The target is a DUF3016 domain-containing protein from Noviherbaspirillum. The site is a short strand with an arginine-bearing loop on one side and helical segments on the other.

Target sequence: MRYPFIRQFLHSAICGAMLLSSPILFAGETKVSFMEPENFTDARLNRPSGGADRLVLSTMQRHLQQLGERCLPAGETLAIRILDIDLAGQVEWWRGPSGQTRVMREVTWPRIKLSYALQDGTQSGKETQQEISDINYLQESPYVRAESTPLPYERAMLTRWFKQKFCRK

Starting minibinder, 66 residues: MEIIKRRTRDGITFSLYDGDGEVDPYSPGSASLPPSSRPDARIIIVDDPSLTPDEVIDVAIDAYER

Computed backbone of the complex, before any changes:
């Protein structure tokens, strides 16, 4: 694999891109892991029982990773360990013909238990455990509910938490 | 004629009233209903991807009553 002339051609095209600075392109990284997700309180969108939904875990992981890309400066790595997920609402399996109905009530607010550590270069930060909840989640903006992406309440809650903790602006 | 009604402050979900209005999930305006003028209004949200809009409304009415 030898394409030295292609690299020379691309170097000419990249001259303007160097104004964007490589450090800007190297945003910080968020690493998300789930600790014993089969034991999570409620990580199931429309199933009354069983282990966590793969879609729930992947949606939450992607959301937190995207927040890290926007908020963490280069050289910082945030390690997040999800210890428990209790999704907004609850599956009320006796409703409707399918047993898949999730009902969200004032008393079924979302809760996430996690721990995190911020690493700056070679130095590991202190691991901090936190429980995040949104008791007023039903009063959230209609724009949150209109999103087609799963977990609108949990994503909104995590966005506020992440921005408050790790985003400078 | 029995009408189960609930206003939502957010207006993007179909809620049951316990007042003078009706739930109309198929009205384009119901997705952005204004905040409730009744501070004691109870809000529920029903999500079931296996149901049609009419079926979701029926389930929501049942869930509101219990």
């Amino acid at each position: 694999m030898r394409y030295p002339f292609i690299r020379q051609f691309l170097h000419s095209a990249i001259c303007g891109a160097m104004l964007l600075s490589s450090p800007i392109l190297f945003a910080g990284e968020t690493k998300v892991s789930f600790m014993e997700p089969e034991n999570f309180t409620d990580a199931r969108l429309n199933r009354p029982s069983g282990g966590a939904d793969r879609l729930v875990l992947s949606t939450m992981q992607r959301h937190l990773q995207q927040l890290g890309e926007r908020c963490l400066p280069a050289g910082e790595t945030l390690a997040i360990r999800i210890l428990d997920i209790d999704l907004a609402g609850q599956v009320e399996w006796w409703r409707g013909p399918s047993g898949q109905t999730r009902v969200m009530r004032e008393v079924t607010w979302p809760r996430i238990k996690l721990s995190y550590a911020l690493q700056d270069g070679t130095q590991s930060g202190k691991e901090t455990q936190q429980e995040i909840s949104d008791i007023n989640y039903l009063q959230e903006s209609p724009y949150v509910r209109a999103e087609s992406t799963p977990l609108p309440y949990e994503r909104a809650m995590l966005t506020r938490w992440f921005k408050q903790k790790f985003c400078r602006k | 004629m029995e009408i189960i009604k609930r206003r939502t402050r957010d207006g993007i979900t179909f809620s049951l009233y316990d007042g003078d209005g009706e739930v109309d999930p198929y009205s384009p305006g119901s997705a952005s209903l204004p905040p409730s003028s009744r501070p004691d209004a109870r809000i529920i949200i029903v999500d079931d991807p296996s149901l049609t809009p009419d079926e979701v409304i029926d389930v929501a009415i049942d869930a509101y009553e219990r």

All structures and binding effects described here are computed, with none measured. At the start, binder I45 and D47 make backbone hydrogen bonds to target M104 and R102, pairing strand with strand, while a binder helix lies against target R95. Each candidate carries substitutions in the binder and is compared with the running best, initially the starting design.

## Candidate 1

Binder A41, in a loop, only grazes target E106. What does A41K do?

Prediction: Binding is essentially unchanged, and the substitution is not kept. The pose shifts, but the lysine forms no salt bridge with target E106.

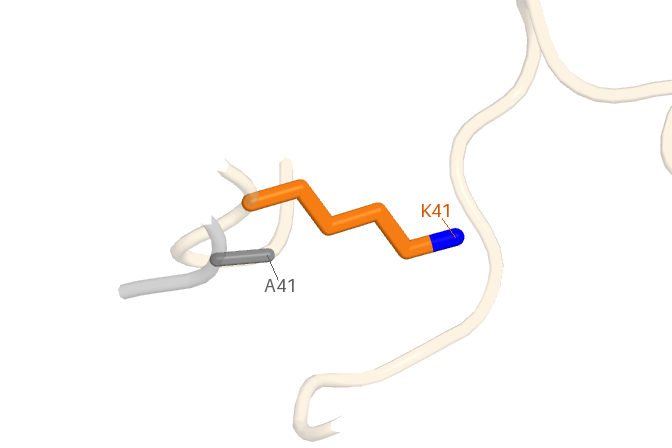
Binder A41K, with no target residue near enough to draw; close-ups show old side chains in gray, new ones in orange and target residues in blue. The close-ups each come from a single predicted structure, whose polar contacts are dashed; the discussion ignores those that don't recur across predictions.

## Candidate 2

Binder R9, D10 and I12 have no lasting target contacts, while I45 rests against target M104, L138 and R145. How does R9K/D10N/I12T/I45T fare?

Prediction: Binding is weaker, and the complex cannot be placed reliably. A polar threonine may suit the hydrophobic patch poorly, but the other substitutions could contribute.

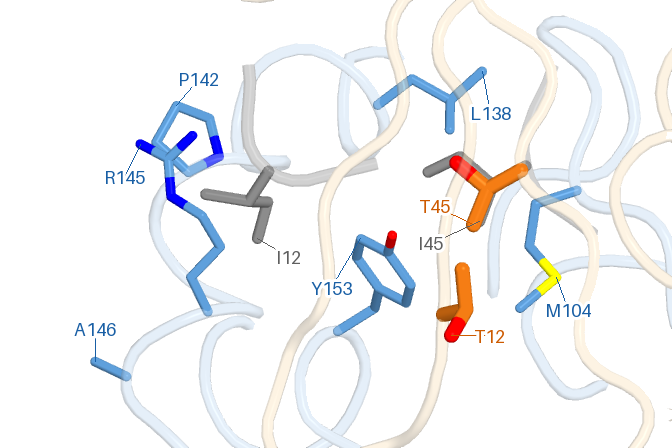
Binder I45T and I12T with target M104, L138, P142, R145, A146 and Y153.

## Candidate 3

The binder's terminal R66 sits near target R95, another positive charge. What follows from R66E?

Prediction: Binding is improved, and this becomes the running best. E66 forms a salt bridge with target R95, while binder D62 loses its own. Replacing repulsion with attraction probably explains the gain.

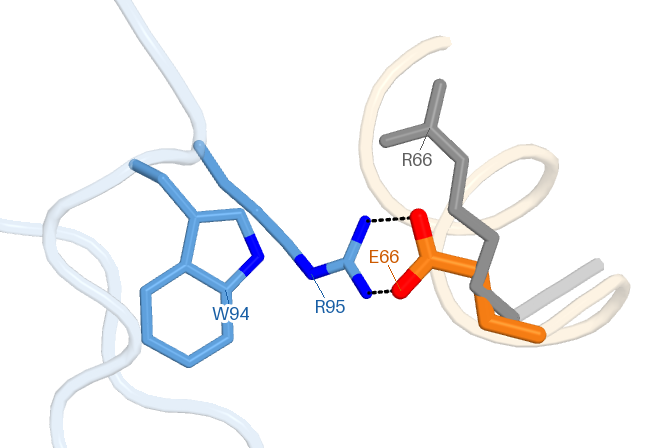
Binder R66E with target W94 and R95.

## Candidate 4

Binder I44, on the pairing strand, brushes target M104 and R105. What is the effect of I44F?

Prediction: The substitution is computed to be unfavorable. The pose shifts, and the phenylalanine makes no closer contact. Its bulk may disturb the binder's own packing.

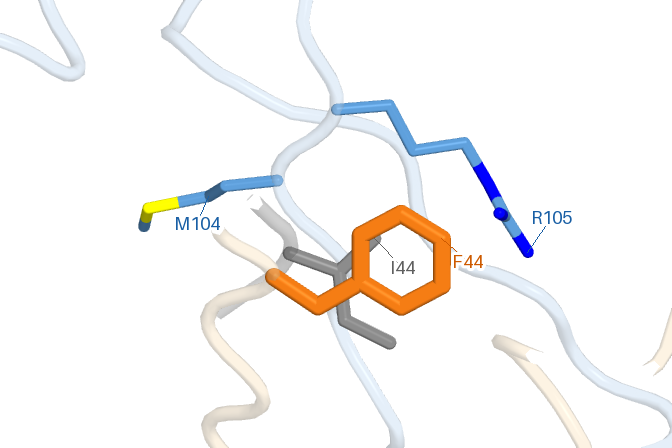
Binder I44F with target M104 and R105.

## Candidate 5

Binder K5 grazes target R145, R9 has no regular partner, D62 grazes target R95, and E66 forms a salt bridge with it. What about K5W/R9F/D62K/E66W?

Prediction: Binding is reduced, with no dependable model of the complex. Removing both acids near target R95 and adding a lysine is a plausible cause, though not an isolated one.

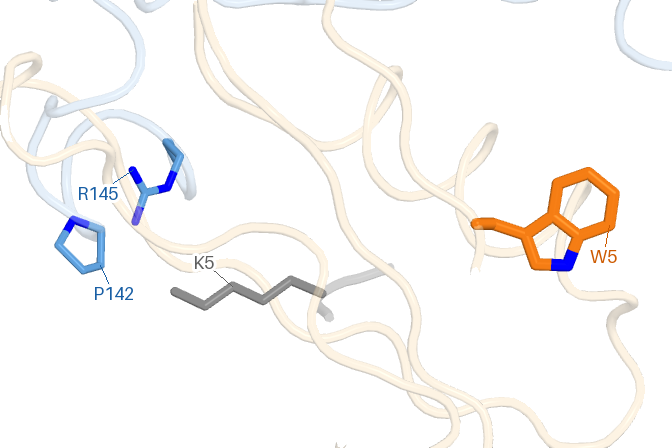
Binder K5W, overlaid on the earlier pose, with target P142 and R145.

## Candidate 6

Binder I43 contacts target L138, D48 hydrogen-bonds to target T101, P49 meets target N46, and D62 brushes target R95. How does I43M/D48N/P49V/D62N compare?

Prediction: Binding is weaker, and the pose is uncertain. Neutralizing acids beside an arginine-rich site may matter, but the substitutions cannot be separated.

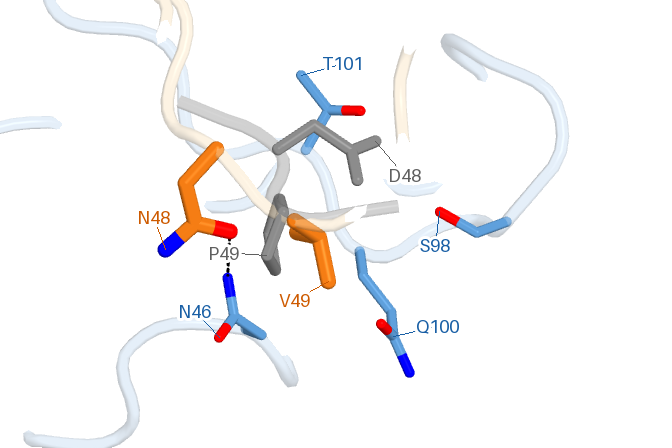
Binder D48N and P49V with target N46, S98, Q100 and T101.

## Candidate 7

Binder P25 lies in a strand and makes no sustained target contact. What does P25V bring?

Prediction: Binding is much stronger, giving a new running best. V25 also stays off the target, but the pose shifts. Binder D20 and E22 gain salt bridges to target R145, and binder D47 settles against target R102, while some contacts of binder D48 and P49 disappear. Valine suits strands and supplies the backbone NH that proline lacks, so the benefit probably comes through the binder's fold.

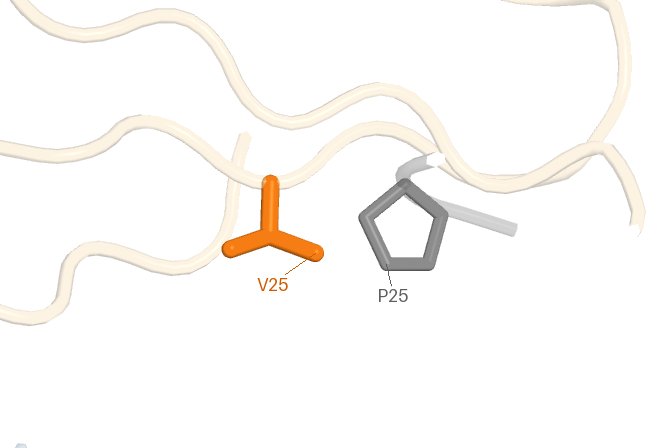
Binder P25V, with the old binder overlaid on the new pose and no target residue near enough to draw.

## Candidate 8

Binder S36 has no stable target contact, I45 nestles against target M104, L138, R145 and Y153, and D62 and A63 meet target R95. What happens with S36D/I45T/D62E/A63L?

Prediction: Binding is greatly reduced, and no reliable pose emerges. As in candidate 2, I45T is a suspect, but again it comes with other changes.

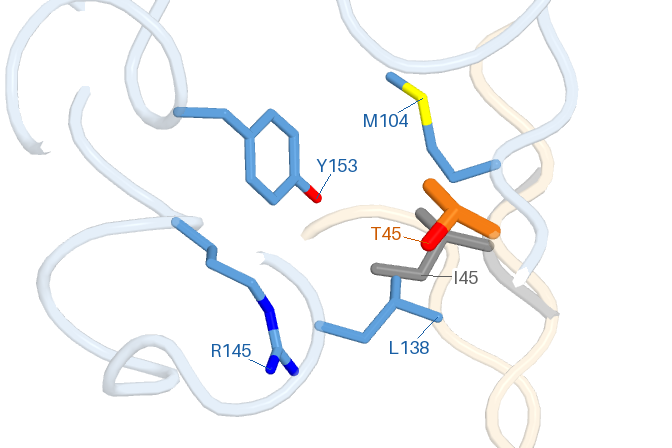
Binder I45T, overlaid on the earlier pose, with target M104, L138, R145 and Y153.

## Candidate 9

Binder D48, in the loop after the pairing strand, hydrogen-bonds to target S98 and T101. How does D48Q fare?

Prediction: It is computed to be strongly unfavorable, leaving the pose unresolved. Glutamine is longer and neutral, and probably cannot match the way a short carboxylate meets these hydroxyl-bearing residues.

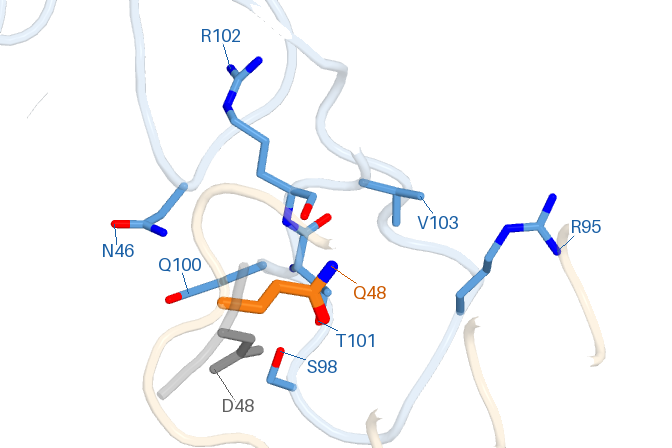
Binder D48Q, overlaid on the earlier pose, with target N46, R95, S98, Q100, T101, R102 and V103.

## Candidate 10

Binder E55, in the helix, leans on target P97. What comes of E55D?

Prediction: Binding is about the same, so the running best stands. The shorter acid still reaches target P97, and binder E66 gains a salt bridge to target R105 without evident benefit.

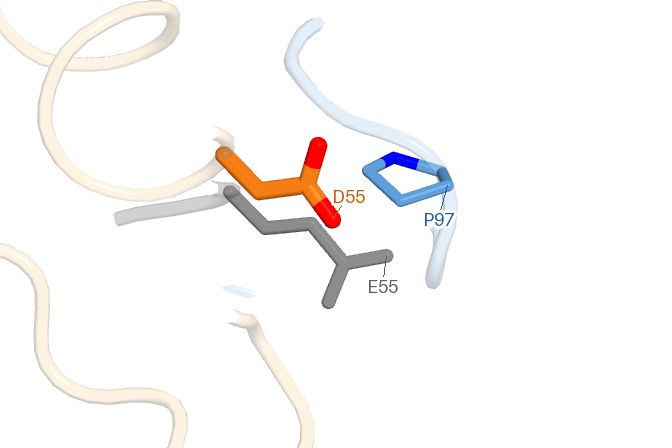
Binder E55D with target P97.

## Candidate 11

Binder D20 and E22 form salt bridges with target R145, while K5 and P28 have no persistent target partners. What does K5A/D20N/E22R/P28E do?

Prediction: Binding is stronger, and all these substitutions enter the running best. N20 hydrogen-bonds to the backbone of target S141 and V144, and R22 to target S141. Binder I45 leaves target R145, and binder E66 bridges to target R105 while nearing the like-charged target E92. The new hydrogen bonds may outweigh the lost salt bridges, although no substitution can be credited alone.

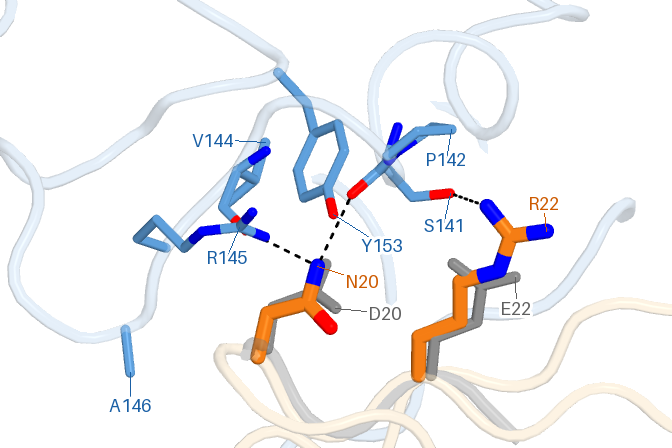
Binder D20N and E22R with target S141, P142, V144, R145, A146 and Y153.

## Candidate 12

Binder L51, in a loop, rests on target P97. What is the effect of L51T?

Prediction: Binding is much weaker. Threonine still touches target P97, but binder N20 loses its hold on target S141 and V144. Leucine may cover the proline ring better, though the local contacts do not explain that distant loss.

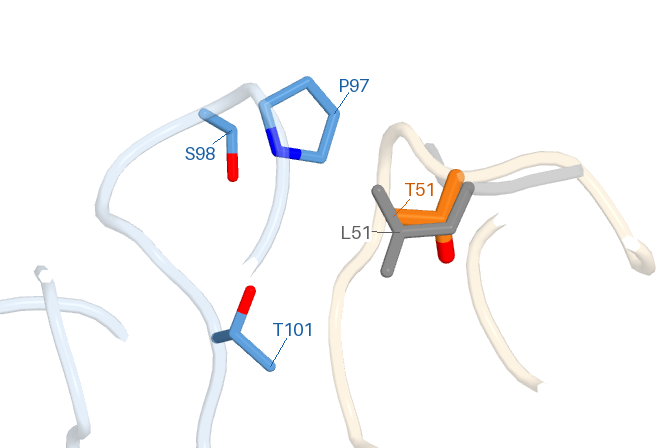
Binder L51T with target P97, S98 and T101.

## Candidate 13

Binder R22 bonds to target S141, I45 contacts target M104, L138 and Y153, D47 pairs with target R102, and A63 meets target R95. How does R22H/I45V/D47L/A63G compare?

Prediction: Binding is sharply reduced, and the pose shifts. The strand pairing survives, but V45 reaches only target M104, and binder H22 and N20 make no hydrogen bonds to target S141. Backbone pairing alone appears insufficient.

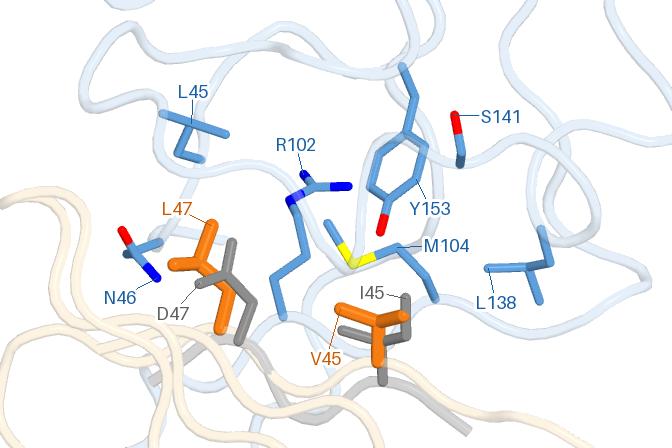
Binder I45V and D47L with target L45, N46, R102, M104, L138, S141 and Y153.

## Candidate 14

Binder D62 holds target R95 through a salt bridge and a backbone hydrogen bond. What follows from D62E?

Prediction: Binding is effectively unchanged, and D62 stays. Glutamate keeps both interactions and adds some packing, suggesting that the flexible arginine accommodates either acid.

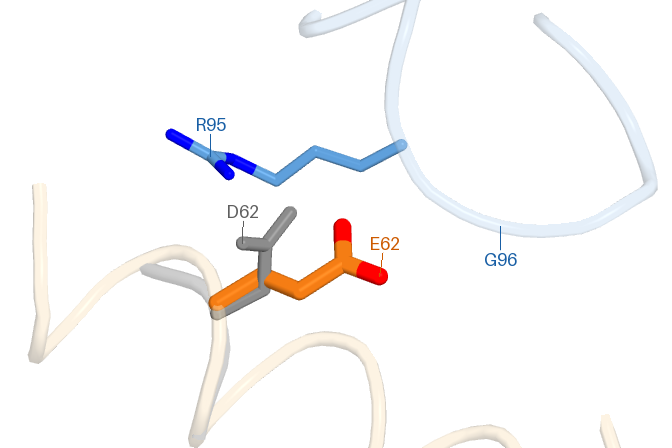
Binder D62E with target R95 and G96.

## Candidate 15

Binder D48 hydrogen-bonds to target S98 and T101 and lies against the latter. What about D48L?

Prediction: Binding is far weaker, with no trustworthy pose. Leucine's side chain cannot form hydrogen bonds. Together with D48Q, this suggests a need for aspartate's charge, short reach or both.

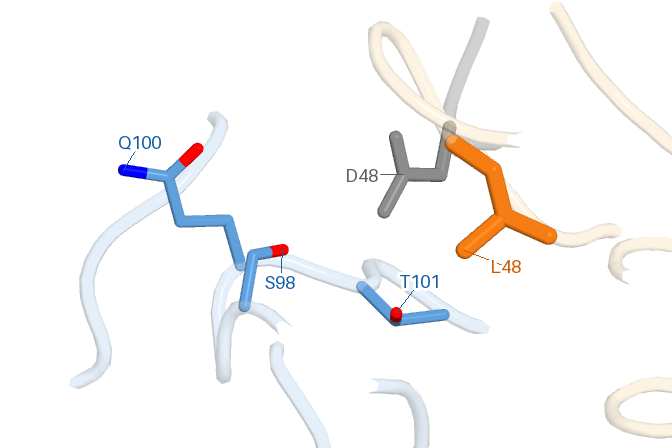
Binder D48L with target S98, Q100 and T101.

## Candidate 16

Binder M1 touches target P142, L51 and E55 flank target P97, and D62 bridges to target R95. What happens with M1N/L51M/E55L/D62P?

Prediction: The combination is computed to be highly unfavorable, and its placement is uncertain. Proline at 62 removes an acid and may break the helix, though the other substitutions could share responsibility.

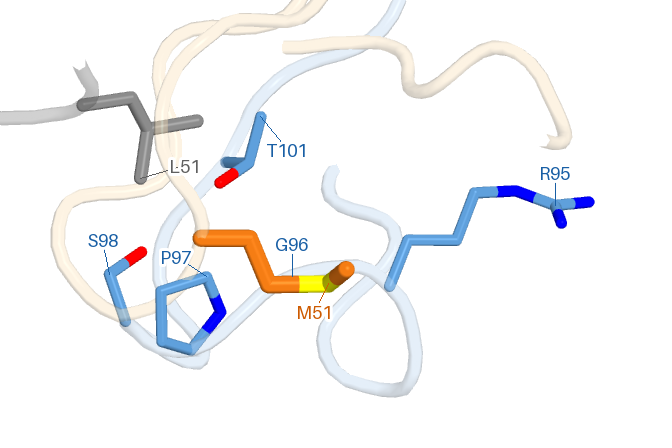
Binder L51M, overlaid on the earlier pose, with target R95, G96, P97, S98 and T101.

## Candidate 17

Binder V46, in the pairing strand, makes only glancing contact with target T101 and R102. What does V46S do?

Prediction: Binding is greatly reduced. S46 now pairs with target R102 and binder I44 with target M104, while binder N20 loses its contacts. The strand appears to slip by one residue, perhaps because valine anchored it in the binder's core.

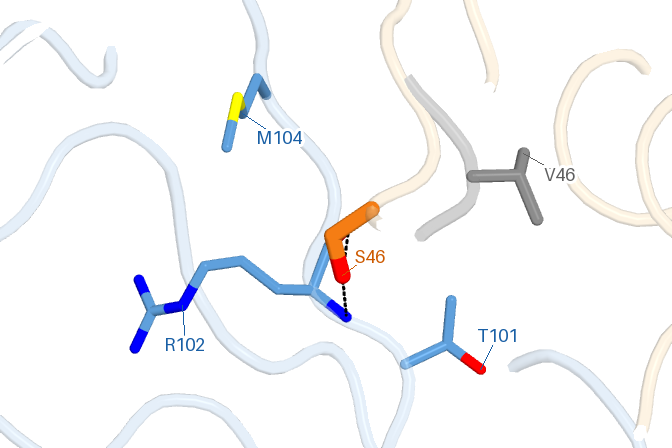
Binder V46S, with the old binder overlaid on the new pose, beside target T101, R102 and M104.

## Candidate 18

Binder R42 grazes target E106, I44 grazes target V103 and M104, and I45 and D47 pair with target M104 and R102. How does R42K/I44V/I45Y/D47N fare?

Prediction: Binding is much weaker, in a different pose. Y45 pairs with target R102 and N47 with target Q100, displacing the strand by two residues. Tyrosine may be too large for isoleucine's niche, but it is not tested alone.

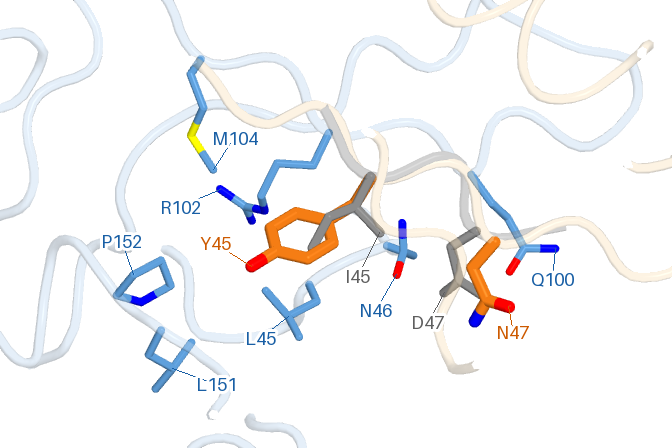
Binder I45Y and D47N, with the old binder overlaid on the new pose, beside target L45, N46, Q100, R102, M104, L151 and P152.

## What the target wants

The overall best is candidate 11, which carries K5A/D20N/E22R/P25V/P28E/R66E. Its interface is modelled with confidence, and its predicted binding is much stronger than that of the starting design.

Final sequence: MEIIARRTRDGITFSLYDGNGRVDVYSEGSASLPPSSRPDARIIIVDDPSLTPDEVIDVAIDAYEE

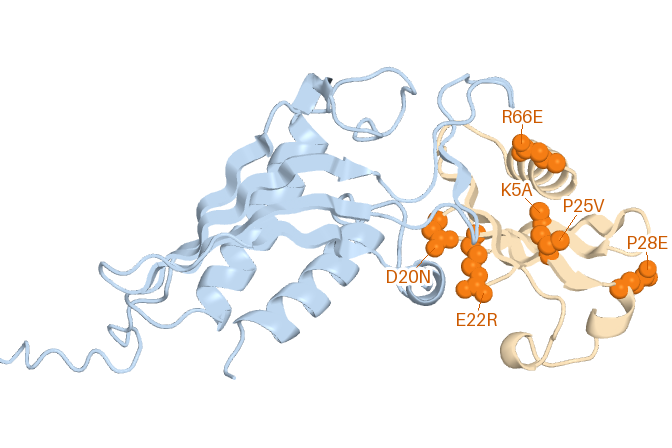
The whole final complex, with the target in pale blue, the binder in pale orange and side chains that differ from the start as orange spheres.

The predictions favor a binder strand that pairs with target M104 and R102 through positions 45 and 47. Binder I43 and I45 provide hydrophobic cover for the patch of target M104, L138 and Y153. Every candidate that replaces I45 has weaker predicted binding, though each also carries other substitutions.

Along the target's loop, the predictions favor binder D48 against target S98 and T101, binder L51 against target P97, and acids at binder 62 and 66 facing target R95. Either acid serves at binder 55 and 62. On the opposite side, binder N20 and R22 supply hydrogen bonds around target S141, with support only as part of a group.

The predictions also favor valine at binder 25 and 46, probably to hold the strands in shape. They argue against positive charge beside target R95, glutamine or leucine at binder 48, threonine at 51, phenylalanine at 44, and changes that move the strand pairing out of register.